Student: What is the target, and where does the binder sit?

Tutor: It is CapC, a PGA biosynthesis protein from Bacillus subtilis. Our nanobody sits against a largely hydrophobic site made of both ends of the target chain and neighboring helices and loops.

Student: Here is the target sequence: MFGSDLYIALILGVLLSLIFAEKTGIVPAGLVVPGYLGLVFNQPVFILLVLLVSLLTYVIVKYGLSKFMILYGRRKFAAMLITGIVLKIAFDFLYPIVPFEIAEFRGIGIIVPGLIANTIQKQGLTITFGSTLLLSGATFAIMFVYYLI

And the starting nanobody: QVQLVESGGGLVQPGGSLRLSCAASGFTFGSNYPLGMGWFRQAPGQGLEAVAAIRVKKGITYYADSVKGRFTISRDNSKNTLYLQMNSLRAEDTAVYYCAATNNLVLSSPHLYDYWGQGTLVTVSS

The predicted pose of the binder on its target:
């Protein structure tokens, strides 16, 4: 079974996110996001596309759907997730040559853009992208060194 | 420049065995290890399928469920060579087998492998 040891990266990402939140008060986008992105952190096109889809999700919900619906609380979270899932699927159909997925974690991968978008809504763009990249990079570095030694 | 060269493919009867070899050059398994190496296969009209992979430094191995228990991946760092021992071969194992190497943490996705061999044909037929 491929990838059973990669769950360690997800757990590590959660632990780093919780430590970061304790020290700074900044809750990263979804606890699984840094671990997921950490697995592919050395693939900058993958990271850029995830962040781009996350930003598009945020913009569409905030400036598009909110014009036609009252969005608050759980409805806004659901709108971010659903919009993010739809955009991820649409992007994969438009660019099938280079699917941006981790096969072992497809369920996580499809919801990641919506999770990031919801956190942009809560904490702002700069803090969300900065903390996500920092924690993803830290997760990647730890896993990379572990397999190198 | 990195090169991967497969060998050992051919025609074999069902139930038979083959050992594929992948000689690496441009890598030194002792100093500039790829993080992982693997074997992929492509049956006619099919996409690439991950068969087996190995963490080169740690020696941790991974197998597709369809080959688990029949195939064994190994490497010999002194010879810079990756092996795939294929036992109890079946007709559905007929494919072109590719050796590949990656510096990525994920080993199951062919899109994340940077270096590929030319492929060697394995035919399992009466």
């Amino acid at each position: 079974m491929f990838g059973s040891d990669l769950y360690i990266a997800l757990i590590l990402g959660v632990l780093l996110s919780l430590i970061f939140a304790e020290k700074t008060g900044i809750v990263p986008a979804g606890l699984v996001v840094p671990g997921y992105l950490g697995l592919v952190f050395n693939q900058p096109v993958f990271i850029l596309l995830v962040l781009l889809v996350s930003l598009l999700t945020y913009v569409i919900v905030k400036y598009g759907l909110s014009k036609f619906m009252i969005l608050y609380g759980r409805r806004k979270f659901a709108a971010m997730l659903i919009t993010g899932i739809v955009l991820k699927i649409a992007f994969d159909f438009l660019y099938p040559i280079v699917p941006f997925e981790i096969a072992e974690f497809r369920g996580i991968g499809i919801i990641v853009p919506g999770l990031i978008a919801n956190t942009i809504q809560k904490q702002g763009l700069t803090i969300t992208f900065g903390s996500t990249l920092l924690l993803s990079g830290a997760t990647f570095a730890i896993m990379f060194v572990y397999y190198l030694i | 420049q990195v090169q991967l060269v497969e060998s050992g493919g051919g025609l074999v009867q069902p139930g038979g065995s083959l050992r594929l070899s992948c000689a690496a050059s441009g890598f030194t398994f002792g100093s500039n290890y790829p993080l992982g190496m693997g074997w992929f296969r492509q049956a006619p009209g099919q996409g690439l399928e991950a068969v087996a992979a190995i963490r080169v430094k740690k020696g941790i191995t991974y197998y597709a469920d369809s080959v688990k228990g029949r195939f064994t991946i190994s490497r010999d760092n002194s010879k810079n060579t990756l092996y795939l021992q294929m036992n109890s071969l079946r007709a559905e194992d007929t494919a072109v087998y590719y050796c590949a190497a990656t510096n990525n943490l994920v080993l199951s996705s062919p899109h994340l492998y940077d270096y590929w061999g030319q492929g060697t044909l394995v035919t399992v037929s009466s």

How should I read the results?

Tutor: Every structure and every verdict on binding is computed, not measured. Numbering is sequential along each chain, with no antibody scheme. Each trial is compared with the parent, the best design so far.

Student: Would arginine 55 to isoleucine, together with asparagine 104 to tyrosine, bind better or worse than the start?

Tutor: Far worse, by prediction. In the parent, Arg55 in CDR2 forms a salt bridge with target Asp5 and rests against target Tyr147, while Asn104 in CDR3 hydrogen-bonds to target Asn42 and Gln43. The variant cannot be placed reliably on the target. Losing those polar pairings is a plausible cause, but neither mutation can be blamed separately.

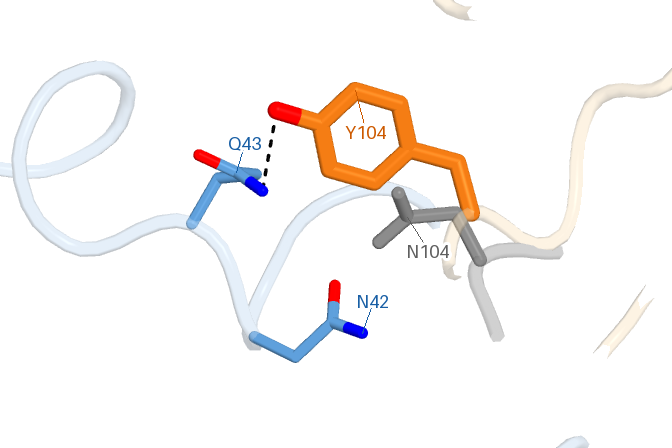
Asparagine 104 to tyrosine beside target Asn42 and Gln43, with the old side chain gray, the new one orange and target residues blue. Throughout, dashed lines are the polar contacts of just the one model drawn; a bond that most other predictions lack is treated as absent in the text.

Student: What is the expected effect of asparagine 32 to proline with tyrosine 62 to glutamine?

Tutor: They are expected to enhance binding, and both carry forward. In CDR2, Gln62 keeps the tyrosine's contact with target Phe2 and its hydrogen bond to Asp5, and adds one to the target's Gly3 backbone. In CDR1, Pro32 grazes target Leu148, where asparagine has no stable contact. This trial alone cannot divide the credit.

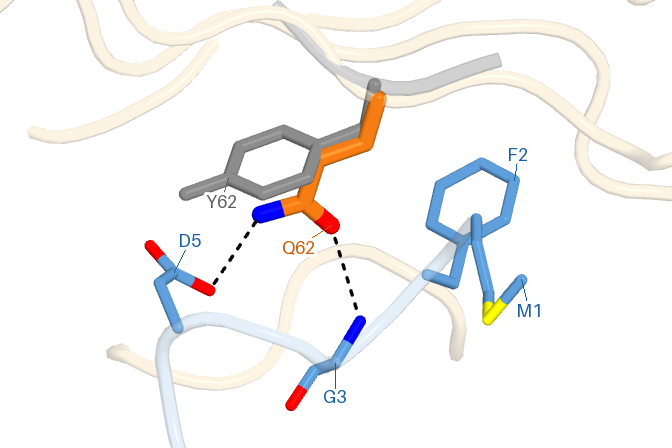
Tyrosine 62 to glutamine, with target Met1, Phe2, Gly3 and Asp5.

Student: Should I expect leucine 105 to valine to leave binding intact, or change it?

Tutor: Expect a change for the worse. Leu105 in CDR3 nestles against target Leu39, Phe140, Met143 and Tyr147. Valine keeps only Leu39 and Tyr147, so it seems too short to fill this hydrophobic patch. Leucine stays.

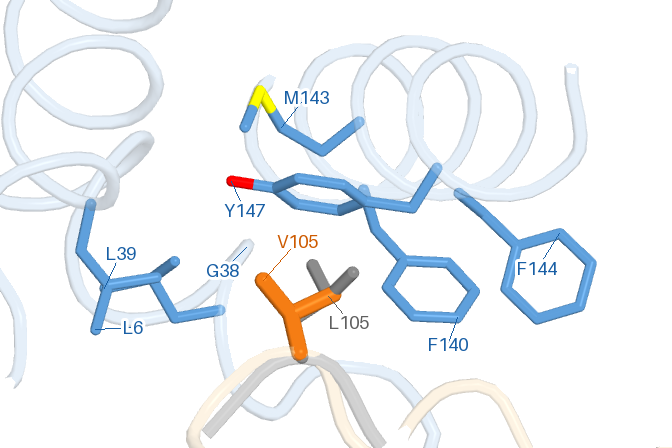
Leucine 105 to valine, with target residues including Leu39, Phe140, Met143 and Tyr147.

Student: After reverting glutamine 62 to tyrosine, how well does the nanobody bind?

Tutor: Less well than the parent, the prediction says, so glutamine stays. Tyrosine still meets target Phe2 and Asp5, but the bond to Gly3 goes, as does a backbone bond between binder Tyr63 and target Met1. With Pro32 unchanged, this isolates a benefit from glutamine, whose slimmer, flexible side chain may fit the target's N-terminus better.

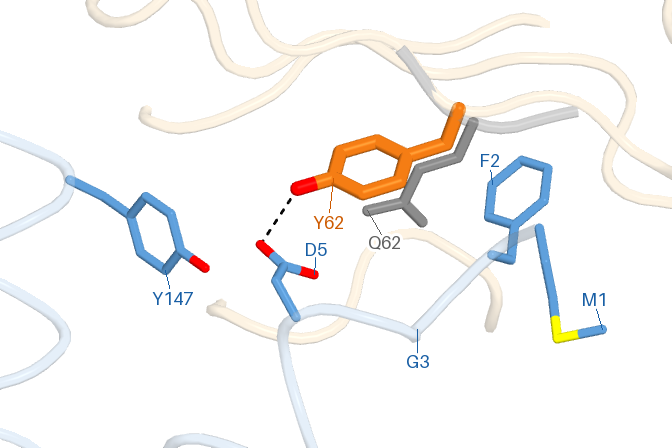
Glutamine 62 to tyrosine, with target Met1, Phe2, Gly3, Asp5 and Tyr147.

Student: Does glycine 30 to glutamate improve or worsen binding?

Tutor: Neither; it is predicted to be neutral, and the parent stands. Neither residue at this CDR1 position holds a contact with the target, though some contacts shift elsewhere.

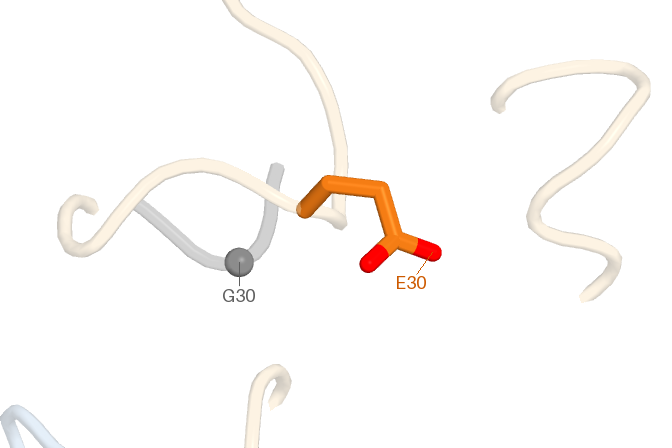
Glycine 30 to glutamate, with no target residue near enough to draw.

Student: What happens when the binder carries serine 31 to glycine?

Tutor: Predicted binding stays level, so serine remains. Neither residue engages the target steadily, which suggests the hydroxyl contributes little.

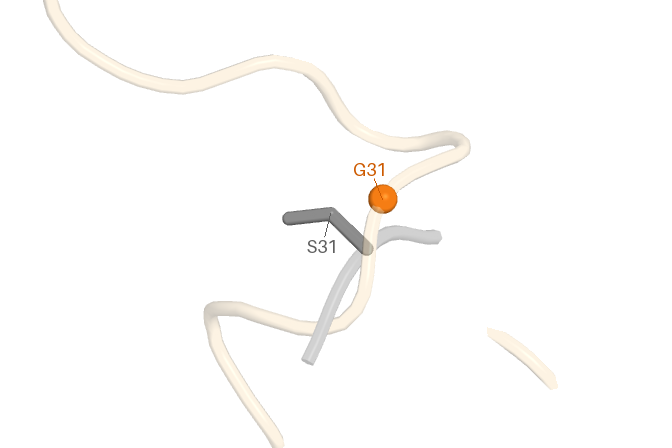
Serine 31 to glycine, with no target residue close enough to show.

Student: Would proline 32 to aspartate bind better or worse than the parent?

Tutor: Slightly better in the prediction, and Asp32 is kept. Both residues only brush target Leu148, so the local contact does not explain the gain. Elsewhere, binder Gln62, Ala64 and Val106 gain contacts with target Met1, Phe2 and Leu39 respectively, while the bonds to the Gly3 and Met1 backbones disappear. Those two bonds therefore seem dispensable.

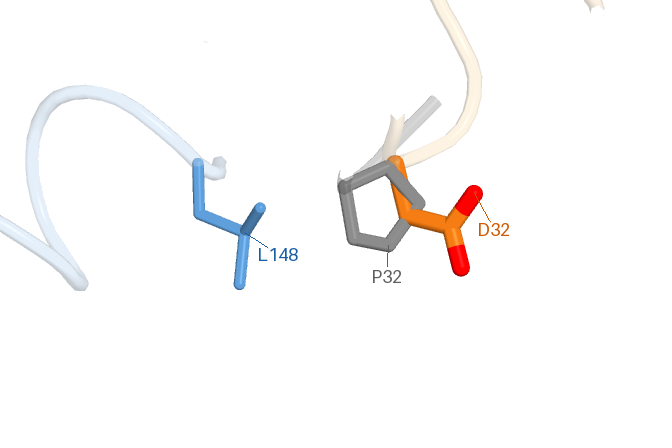
Proline 32 to aspartate beside target Leu148.

Student: Briefly, what should serine 108 to proline do?

Tutor: It is expected to have no real effect, and is not kept. Ser108 in CDR3 lies against target Phe2 and hydrogen-bonds to target Glu104. Proline preserves the packing but has no hydroxyl for the bond. Either that bond is worth little, or new contacts, such as binder Val106 with target Phe100, compensate.

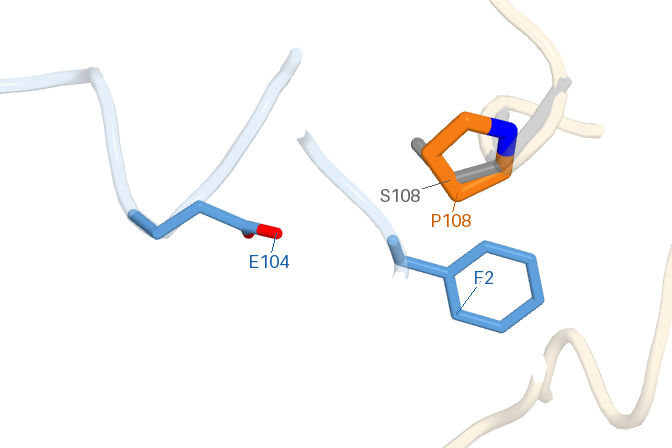
Serine 108 to proline, with target Phe2 and Glu104.

Student: Would serine 109 to lysine leave binding intact, or change it?

Tutor: Leave it intact, as modelled, so the parent stands. A positive charge near target Glu101 might look attractive, but lysine, like serine, only skims that residue and forms no salt bridge.

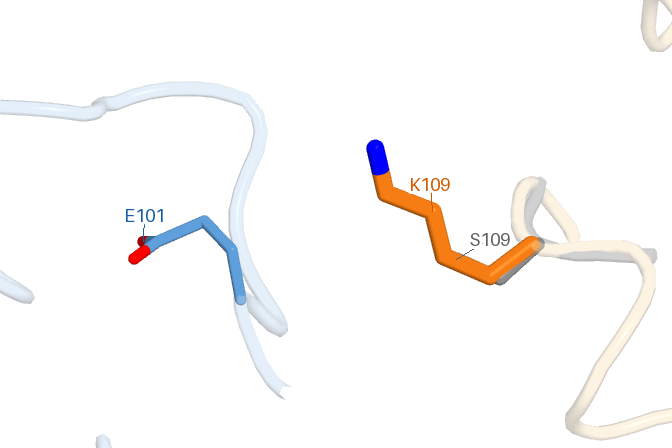
Serine 109 to lysine beside target Glu101.

Student: After lysine 58 to tyrosine and asparagine 104 to serine, how well does it bind?

Tutor: Far less well, by prediction, and both are dropped. Lys58 in CDR2 leans on target Tyr146; tyrosine instead meets Tyr147, Leu148 and Ile149, and bonds to the Ile149 backbone. The shorter Ser104 loses the hydrogen bonds to target Asn42 and Gln43, and binder Leu35 loses contact with target Tyr147 and Leu148. Either mutation, or both, could be responsible.

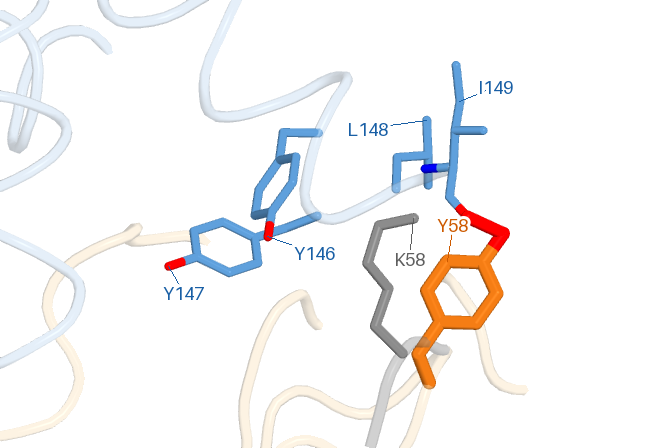
Lysine 58 to tyrosine, with target Tyr146, Tyr147, Leu148 and Ile149.

Student: Can you tell me whether lysine 58 to leucine alone improves or worsens binding?

Tutor: It worsens predicted binding greatly, so lysine stays. Both side chains rest on target Tyr146, and the contacts do not explain so large a drop. Lysine's charge may matter near the end of the target chain. That inference fits the tyrosine variant too, although no salt bridge appears.

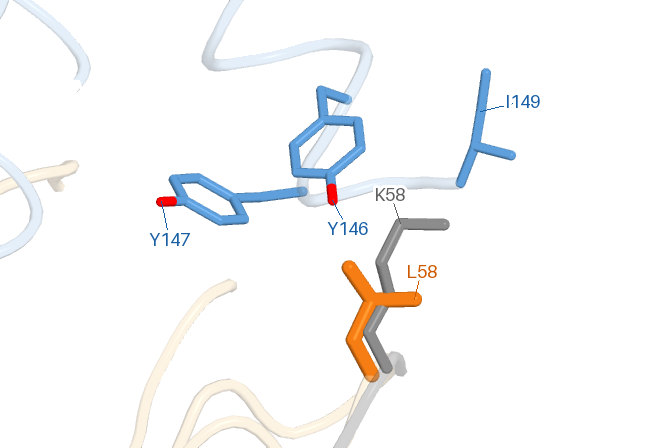
Lysine 58 to leucine, with target Tyr146, Tyr147 and Ile149.

Student: What happens to binding with serine 31 to phenylalanine?

Tutor: It is expected to stay level, and serine remains. Even a large aromatic ring finds no lasting contact with the target. Together with the glycine result, this suggests that size matters little here.

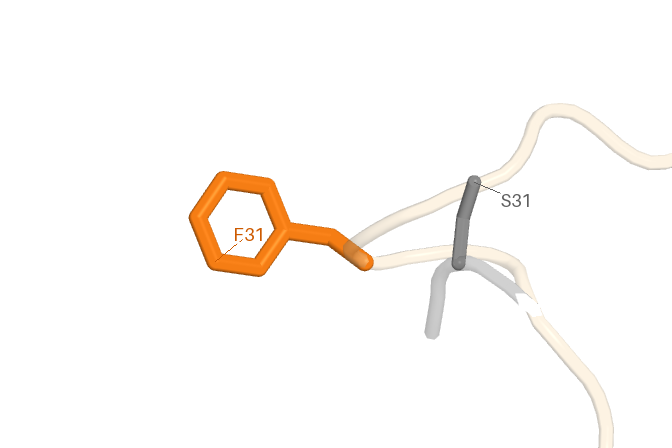
Serine 31 to phenylalanine, with the old binder laid onto the new pose and no target residue within drawing range.

Student: Would glycine 36 to alanine bind better or worse than the parent?

Tutor: Slightly better, as computed, and Ala36 carries forward. Neither residue at this CDR1 position has a steady target contact, but binder Lys57 gains a hydrogen bond to the target's Leu148 backbone, and binder Leu107 now meets target Phe2. Alanine restricts the backbone more than glycine, so it may help indirectly by settling the loops.

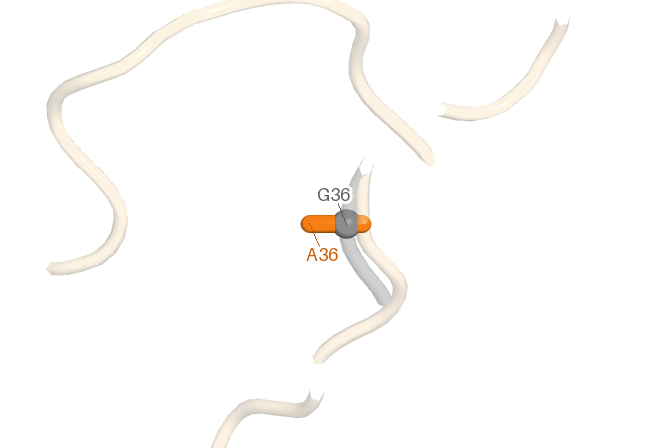
Glycine 36 to alanine, with no target residue near enough to draw.

Student: What is the expected effect of glycine 30 to glutamate on this parent?

Tutor: It is expected to diminish binding slightly, so glycine stays. Position 30 still has no stable target contact, but the bond from binder Lys57 to target Leu148 is lost. The earlier parent lacks that bond, which may be why the same mutation is neutral there.

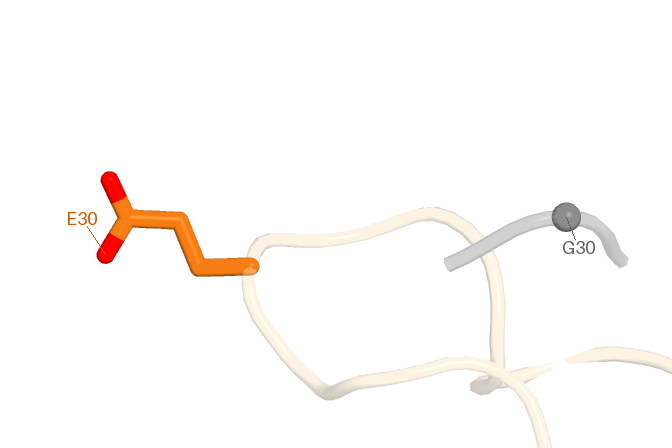
Glycine 30 to glutamate, with the old binder laid onto the new pose and no target residue close enough to show.

Student: Which design is best overall?

Tutor: The one combining asparagine 32 to aspartate, glycine 36 to alanine and tyrosine 62 to glutamine. It is predicted to bind far better than the start, with a confidently modelled interface. Its sequence is: QVQLVESGGGLVQPGGSLRLSCAASGFTFGSDYPLAMGWFRQAPGQGLEAVAAIRVKKGITQYADSVKGRFTISRDNSKNTLYLQMNSLRAEDTAVYYCAATNNLVLSSPHLYDYWGQGTLVTVSS

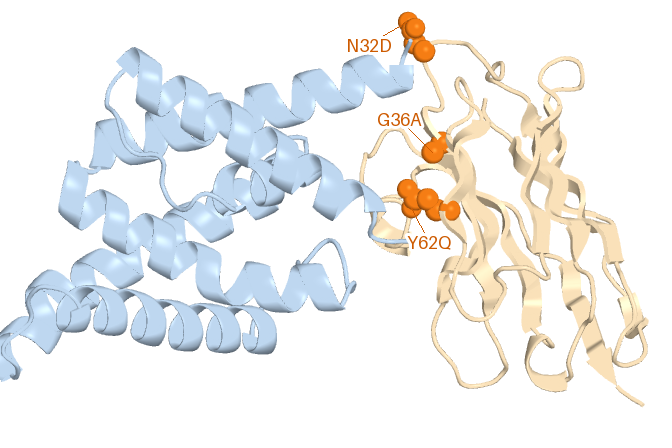
The whole final complex, with the target pale blue, the binder pale orange and side chains that differ from the start as orange spheres.

Student: So what does this target want from a binder?

Tutor: The predictions favor hydrophobic packing bordered by specific polar contacts. Binder position 105 wants leucine's reach toward target Leu39, Phe140, Met143 and Tyr147. Position 62 prefers glutamine to tyrosine beside target Phe2 and Asp5, and position 58 strongly prefers lysine to leucine beside target Tyr146.

They also favor keeping binder Arg55 paired with target Asp5, and binder Asn104 with target Asn42 and Gln43, though that evidence comes only from double mutations. Binder Leu35 covers target Phe144, Tyr147 and Leu148, and binder His111 holds the target loop from Val98 to Phe100, but neither is varied.

Binder Asp32 and Ala36 bring small, apparently indirect gains, while positions 31, 108 and 109 tolerate the replacements tried. The predictions argue against shortening Leu105, making position 58 hydrophobic, or removing the polar pairings at 55 and 104 together, and mildly against glutamate at 30 in the final design.